Substitutions in a minibinder against a thioesterase domain-containing protein

The target is a thioesterase domain-containing protein from Azospirillum.

Target sequence: MPAIFEPRTPDWKARCLTSFEQQPICRTLGIEMAAMEPGFCEMRLPFRADLTQQHGFFHAGMVSTLADNAGGYAALTLMPAGAEVLAVEFKINLMSPAKGEVMIARARVVKPGRTLVITQVEVSMLDGGVEKDCALMQQTAFCVMPK

Starting binder sequence: SGEDYAEAFDRIARIYNKTKAIAEKKGLEAGLKMVGGEIVDLEALKKELAEKAKKALGEEFDEEVVRDSIDAQIFSGYEKAKELKAAEEELKNQ

A model of the two together, with the target as the first chain:
């Protein structure tokens, strides 16, 4: 049974979409927002040859960037109005080459603290209609309110 | 303003990192016990770590940030303990 979270502001989705639309790195890389629910975010990065390392699969930095964004937005869905989300720490286990047609990051909040939110992000590659897991990230995200 | 957010981030980061330095070892220790099948009194552990953090932080102490930071270290300790157990089993099968 998936966890059901309550957002802390009625405009949580619009805020997350506005933040995503204003994020330069997502535009630069071609990162797409696929789905959001309270405590959850799915983002995708279609394959591009110029985002690869020398053997033709996504550079670890691209895997990390997609997972970091997904974790941040999953956390932001639960933050109060006026808050900003900033990652303070993450660890990524790169378990398989990120090769295929689309990289998919699915982030879920596992600890919805008031100041710190912990997410887990599962990253997979979609190729030929089949998804294969390639990475797992744990991220600690700060809920930052100005004074 | 962006400066207000930067100041808030800096304060929270200092509290988080100091609390992590206090709690990290105990979080891993608890995780190893739980993975090994031992029942751990997490509320007693959280209380002990919060008192240590309060002493170390003094006037900087922020109950909410410290509580969340301790929770993060207990969670991280459990996840790391699971990784270590998986690695140990891998070596035994070689």
């Amino acid at each position: 049974m998936p966890a059901i979270f309550e957002p802390r502001t009625p405009d949580w989705k619009a805020r997350c979409l506005t933040s995503f639309e204003q994020q330069p790195i997502c535009r630069t890389l071609g990162i797409e927002m696929a789905a959001m629910e309270p405590g959850f975010c799915e983002m995708r990065l279609p394959f591009r040859a110029d985002l690869t390392q020398q053997h033709g699969f996504f550079h670890a930095g691209m895997v990390s960037t997609l997972a970091d964004n997904a974790g941040g937005y999953a956390a932001l869905t639960l933050m109060p109005a006026g808050a900003e989300v900033l990652a303070v720490e993450f660890k990524i286990n790169l378990m398989s080459p990120a090769k295929g047609e689309v990289m998919i990051a699915r982030a879920r909040v596992v600890k919805p603290g008031r100041t710190l939110v912990i997410t887990q992000v599962e990253v997979s590659m979609l190729d030929g209609g089949v998804e294969k897991d390639c990475a797992l990230m744990q991220q600690t995200a700060f809920c930052v309110m100005p004074k | 303003s962006g400066e207000d957010y930067a100041e808030a981030f800096d304060r929270i980061a200092r509290i988080y990192n100091k609390t992590k330095a206090i709690a990290e070892k105990k979080g891993l220790e608890a995780g190893l016990k739980m993975v090994g099948g031992e029942i751990v009194d997490l509320e007693a552990l959280k209380k002990e770590l919060a008192e240590k953090a309060k002493k170390a932080l003094g006037e900087e102490f922020d109950e909410e940030v410290v509580r969340d930071s301790i929770d993060a270290q207990i969670f991280s300790g459990y996840e790391k303990a699971k990784e270590l157990k998986a690695a140990e089993e891998e070596l035994k099968n070689q």

All structures and binding outcomes here are computed predictions rather than measurements.

Round 1. The substitution modeled here is I to M at position 12, and it appears to enhance binding. In the binder's first helix, isoleucine rests against target T115 and F142. Methionine keeps both and also reaches target V144, so the longer, flexible chain probably covers this patch better. This variant becomes the template, the design on which further substitutions are made.

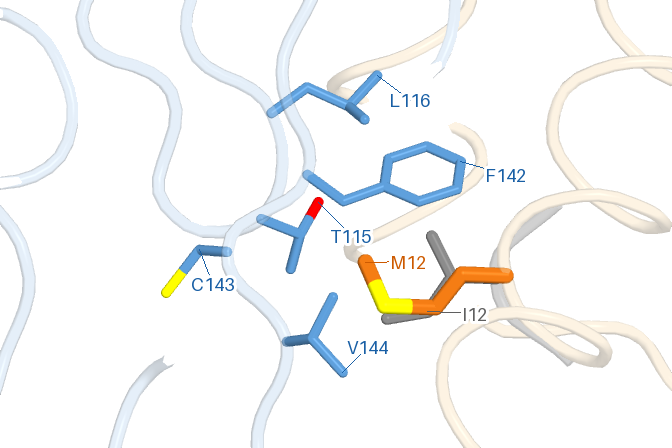
I to M at position 12 near target T115, F142 and V144, with the old side chain gray, the new one orange and target residues blue. Dashes in these pictures mark polar contacts in a single prediction; some don't hold up in repeat predictions, and the text doesn't count them.

Round 2. Pairing D to N at position 4 with E to K at position 64 leaves predicted affinity about as it is. Binder residue 4, in a loop, draws back from target P146. In the third helix, residue 64 loses its salt bridge to target R114, while its backbone hydrogen-bonds to target T115. New contacts from binder E3 and R11 to target K147 may offset the losses. The template is unchanged.

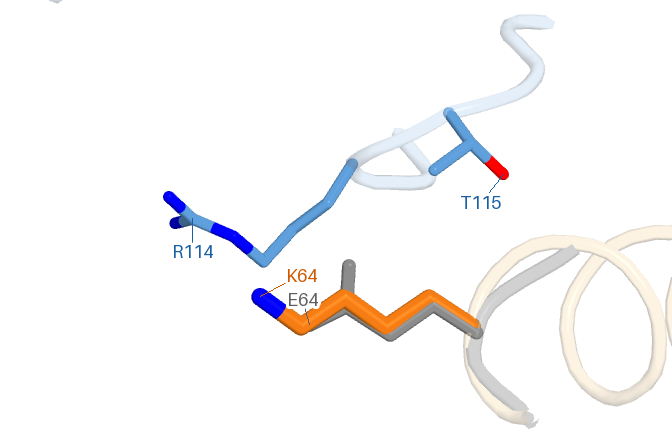
E to K at position 64, with target R114 and T115.

Round 3. Taken alone, F to M at position 75 is predicted to bind less tightly than the template. This third-helix phenylalanine lies on target strand residues V110, I118 and Q138. Methionine trades Q138 for target K111, and binder E79 loses a hydrogen bond to target Q120. A broad ring may suit this surface better than a thin chain, and F75 stays.

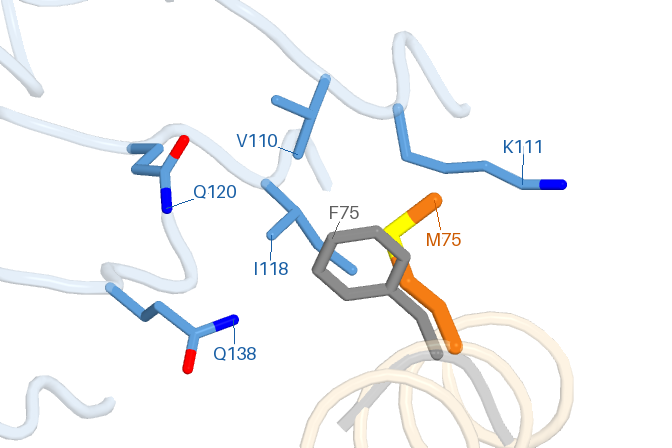
F to M at position 75, with target V110, K111, I118 and Q138.

Round 4. With F to L at position 9, predicted binding goes down, so phenylalanine is kept. From the first helix, either side chain touches target L86 and F142, and the contacts alone don't explain the drop. Leucine may simply bury less surface.

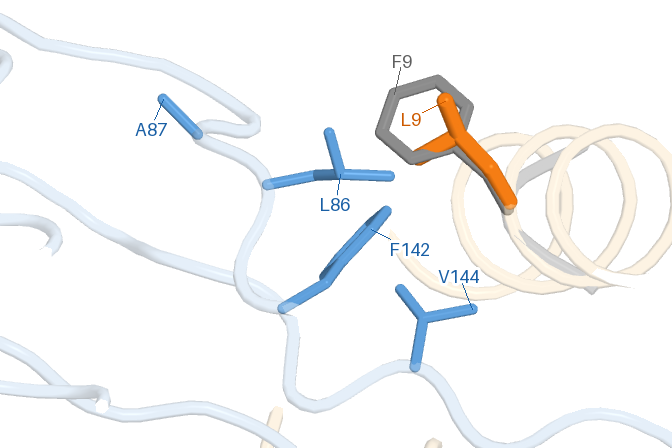
F to L at position 9, with target L86 and F142.

Round 5. Modeling F to V at position 9 suggests that it impairs binding. Valine holds target L86 and picks up V144 but loses F142, while binder Y5 lets go of target G82 and P146. As with leucine, a smaller aliphatic group seems a poor stand-in for the ring, and the template keeps F9.

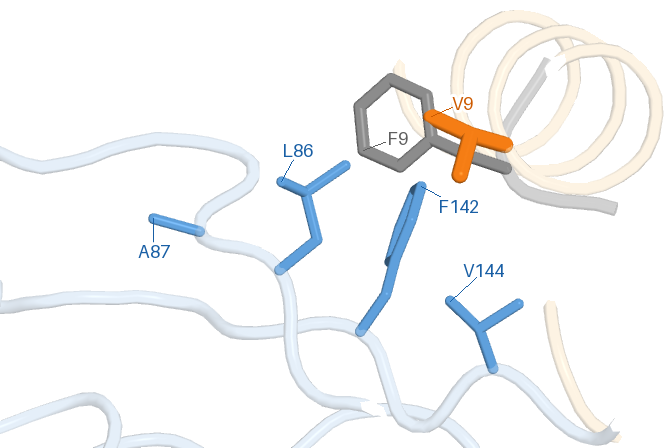
F to V at position 9, with target L86, F142 and V144.

Round 6. As for F to Y at position 9, it leaves computed affinity about the same. Tyrosine preserves the packing against target L86 and F142 and adds a hydrogen bond to the backbone of target A87. The aromatic ring seems to be what counts, with the new bond perhaps only repaying the cost of taking a hydroxyl out of water. It is not adopted.

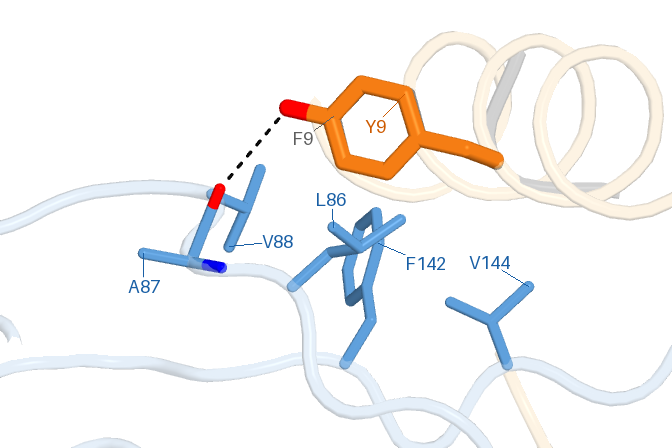
F to Y at position 9, with target L86, A87 and F142.

Round 7. The variant with S to L at position 69 and E to N at position 79 is expected to bind far less tightly, and is set aside. In the third helix, leucine presses on target L116 and F142 where serine only grazed L116, and asparagine drops the hydrogen bond to target Q120. Binder M12, Y16 and D68 also lose contacts. The leucine may crowd its neighbors, but the two substitutions cannot be separated here.

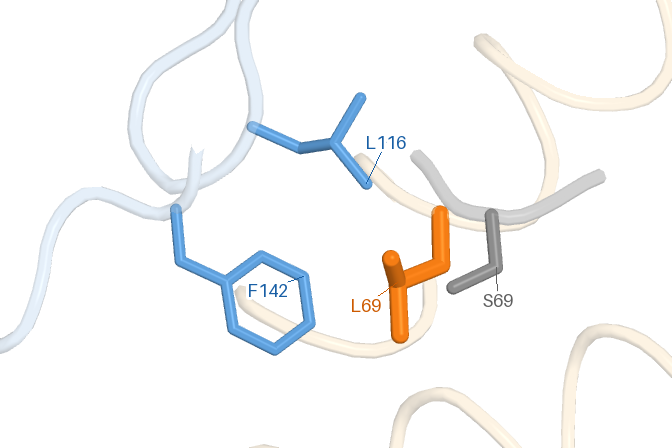
S to L at position 69, with target L116 and F142.

Round 8. Predicted binding falls steeply with Y to Q at position 5 and E to R at position 83. The first-helix tyrosine lies against target E84, V144 and P146 and hydrogen-bonds to the G82 backbone, whereas glutamine only brushes E84 and V144. In the third helix, arginine forfeits a salt bridge to target K91 and a hydrogen bond to N93. The binder also shifts on the target. Either substitution could be responsible, and neither is kept.

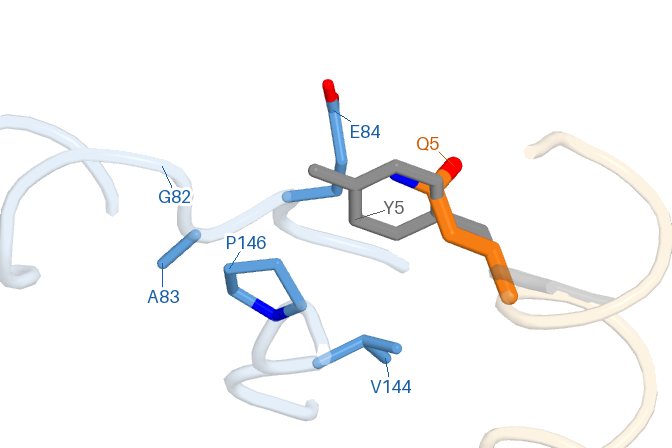
Y to Q at position 5, with target G82, E84, V144 and P146.

Round 9. Here the model carries A to D at position 72, and binding appears essentially unaffected. Aspartate retains this third-helix position's contact with target I118 and adds a hydrogen bond to target T140. The cost of partly burying a charge may cancel that gain. The template keeps alanine.

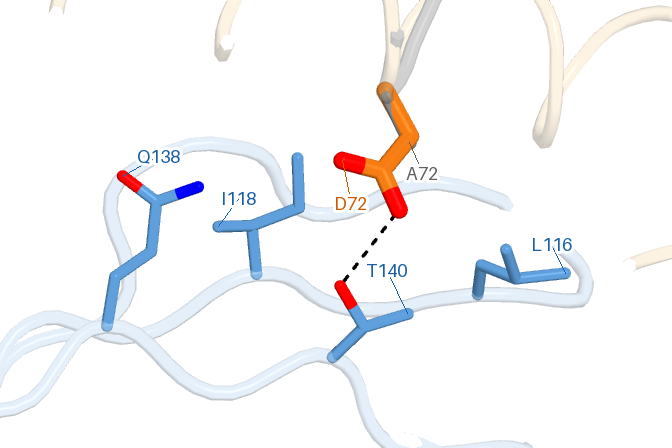
A to D at position 72, with target I118 and T140.

Round 10. Combining A to K at position 8 with F to Y at position 9 leaves predicted affinity much as it was. Where the first-helix alanine hardly reaches the target, lysine lies along V144 and K147 and hydrogen-bonds to the backbone of M145 and P146. Tyrosine again bonds to target A87. The added contacts bring no evident benefit, and the template stands.

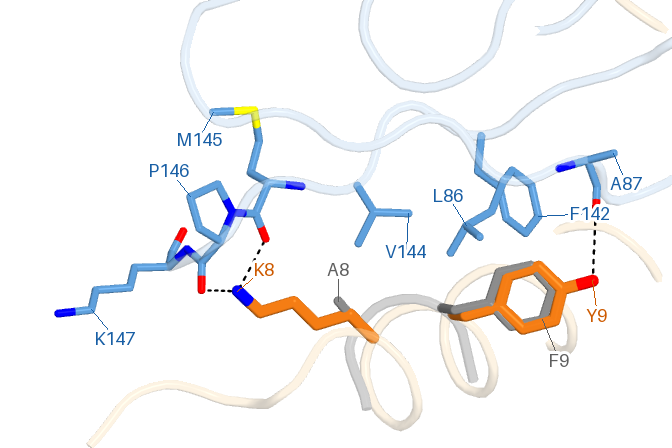
A to K at position 8 and F to Y at position 9, with target L86, A87, F142 and V144 through K147.

Round 11. On its own, S to L at position 76 is predicted to bind more tightly than the template. Serine, in the third helix, hydrogen-bonds to target Q138, while leucine packs against both Q138 and target I118. Covering the nonpolar isoleucine is plausibly worth more than a small polar bond, even though binder D68 and A72 lose some contact. L76 joins M12 in the template.

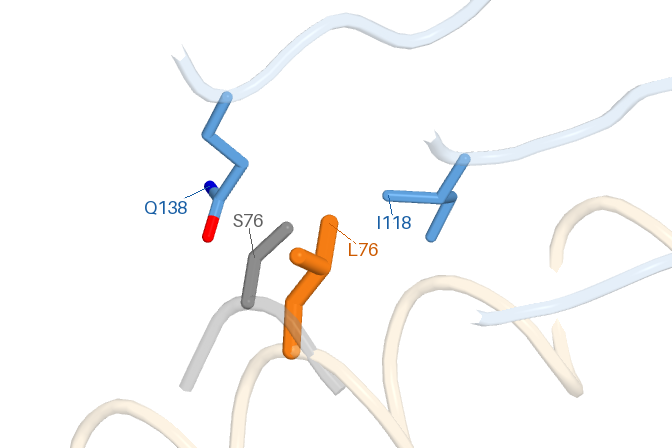
S to L at position 76, with target I118 and Q138.

Round 12. With E to F at position 64 and D to R at position 71, computed binding drops. Phenylalanine swaps the salt bridge to target R114 for packing against it. Binder residue 71, which skimmed target K111, now has no lasting contact. Since round 2 tolerates losing that bridge, added positive charge near K111 may contribute, though neither substitution is tested alone. Both are discarded.

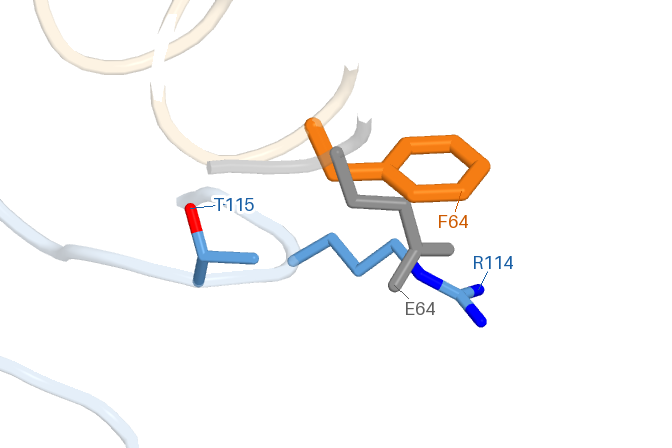
E to F at position 64, with target R114 and T115.

Round 13. What is modeled next is D to Y at position 68, and it appears to impair binding severely. This third-helix aspartate hydrogen-bonds to a target loop, through the backbone of R114 and T115 and the T115 side chain. Tyrosine lies along target G113 through L116 but makes none of those bonds. A compact carboxylate is a good partner for backbone amides, and bulk apparently cannot replace it. D68 stays.

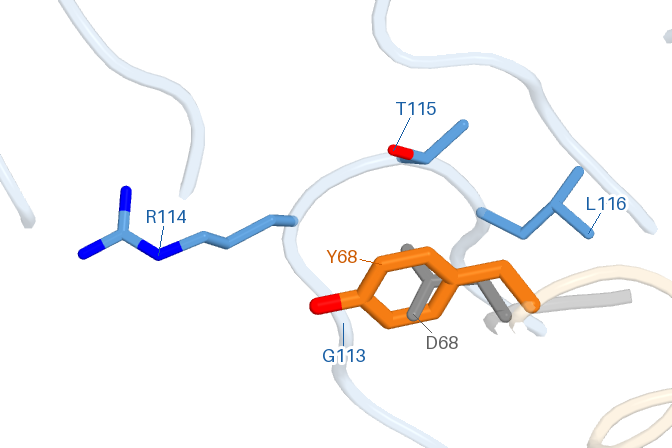
D to Y at position 68, with target G113, R114, T115 and L116.

Round 14. As for K to H at position 20, it greatly weakens predicted affinity. Lysine reaches from the first helix to form a salt bridge with target E89. Histidine, shorter and mostly neutral, scarcely meets that glutamate. No other contact changes, which points to the charge pair itself, and the template keeps K20.

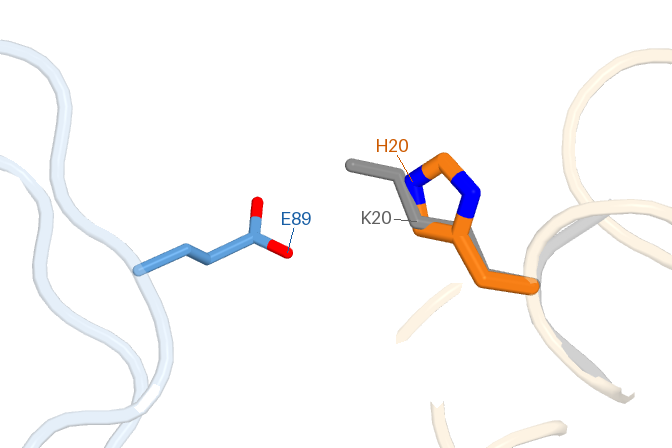
K to H at position 20, with target E89.

Round 15. By itself, V to I at position 65 is expected to bind about as tightly as the template. Both side chains sit against target T115 from the third helix. The extra carbon finds no new partner, although binder E64 gains packing on target R114. Valine is retained.

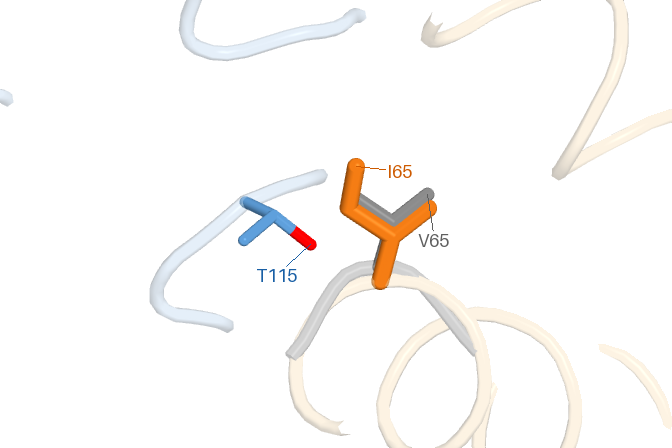
V to I at position 65, with target T115.

Round 16. Predicted binding declines with F to I at position 75. In the current template the ring spans target V110, K111 and I118. Isoleucine loses V110, and binder L76 comes off I118. Together with the methionine result, this suggests that the site favors phenylalanine's broad, flat face, and F75 remains.

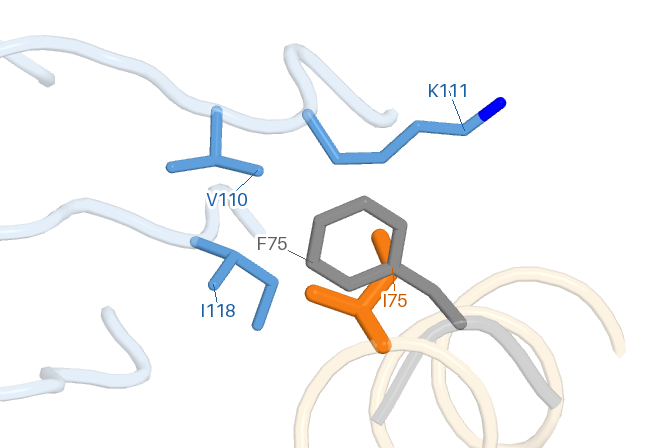
F to I at position 75, with target V110, K111 and I118.

Round 17. This model combines D to T at position 4 with Y to L at position 5, and binding appears enhanced. Binder residue 4 only grazes target P146, before and after. Leucine gives up target G82 and P146, keeps E84 and V144, and gains L86, while binder E3 now packs against target K147 and bonds to its backbone. Better nonpolar packing or the anchored terminus could explain the gain, so neither substitution gets sole credit. Both enter the template.

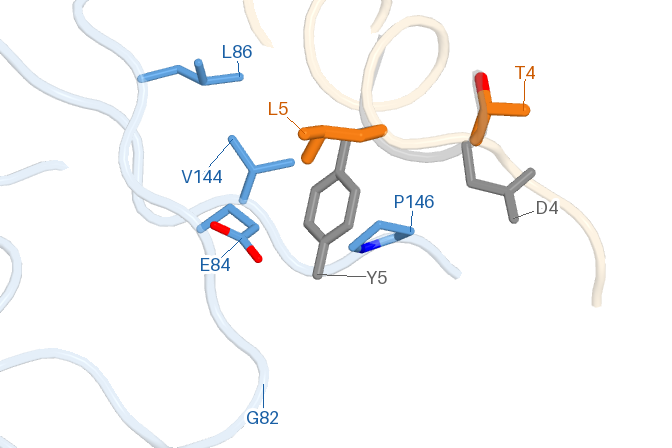
D to T at position 4 and Y to L at position 5, with target E84, L86, V144 and P146.

Round 18. On this template, F to Y at position 9 leaves predicted affinity essentially unchanged. The ring still meets target L86 and F142, and the hydroxyl again bonds to the A87 backbone. The two aromatics look interchangeable here, and F9 stays.

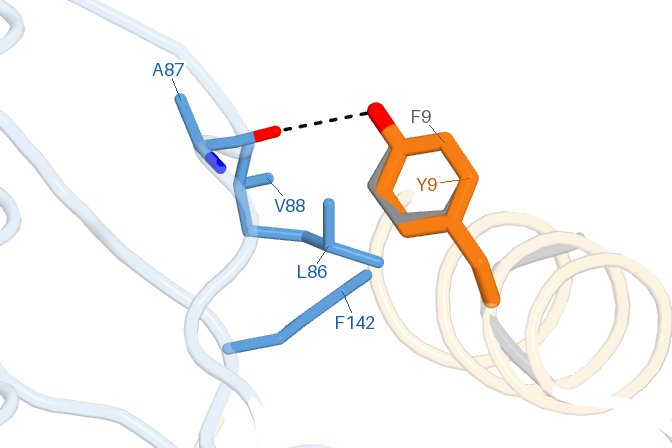
F to Y at position 9, with target L86, A87, V88 and F142.

The best design overall comes from round 17. It carries T4, L5, M12 and L76, and is predicted to bind far better than the starting binder, with a confidently modeled interface.

Final binder sequence: SGETLAEAFDRMARIYNKTKAIAEKKGLEAGLKMVGGEIVDLEALKKELAEKAKKALGEEFDEEVVRDSIDAQIFLGYEKAKELKAAEEELKNQ

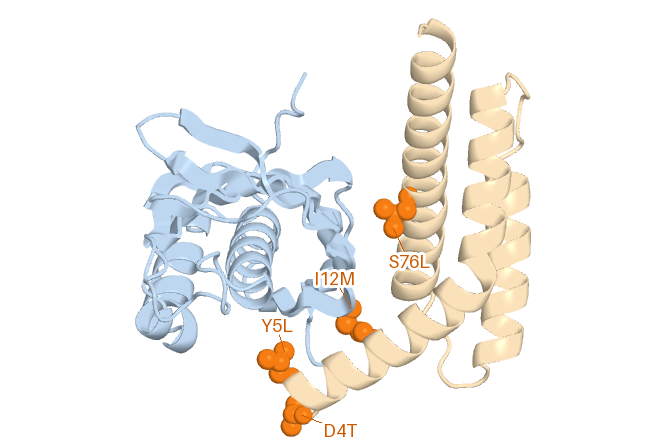
The whole final complex, with the target pale blue, the binder pale orange and side chains that differ from the start as orange spheres.

The predictions favor a binder that lays nonpolar side chains from two helices across the target's strands. On the first helix, that means an aromatic at position 9 against target L86 and F142, and methionine at 12 reaching F142 and V144. A hydrophobic residue such as leucine at 5 probably helps too, though it is only tested alongside another substitution. Binder Y16 makes broad contact but is never varied. On the third helix, the preference is for phenylalanine at 75 and leucine at 76, around target I118.

Two polar anchors also appear important: aspartate at binder position 68 for the target's R114 and T115 loop, and lysine at 20 for target E89. The predictions argue against disturbing either anchor or putting aliphatic side chains at 9 or 75. They also disfavor the paired substitutions tried at 69 and 79, at 5 and 83, and at 64 and 71. Extra hydrogen bonds from binder positions 8, 9 and 72 are tolerated but bring no predicted gain.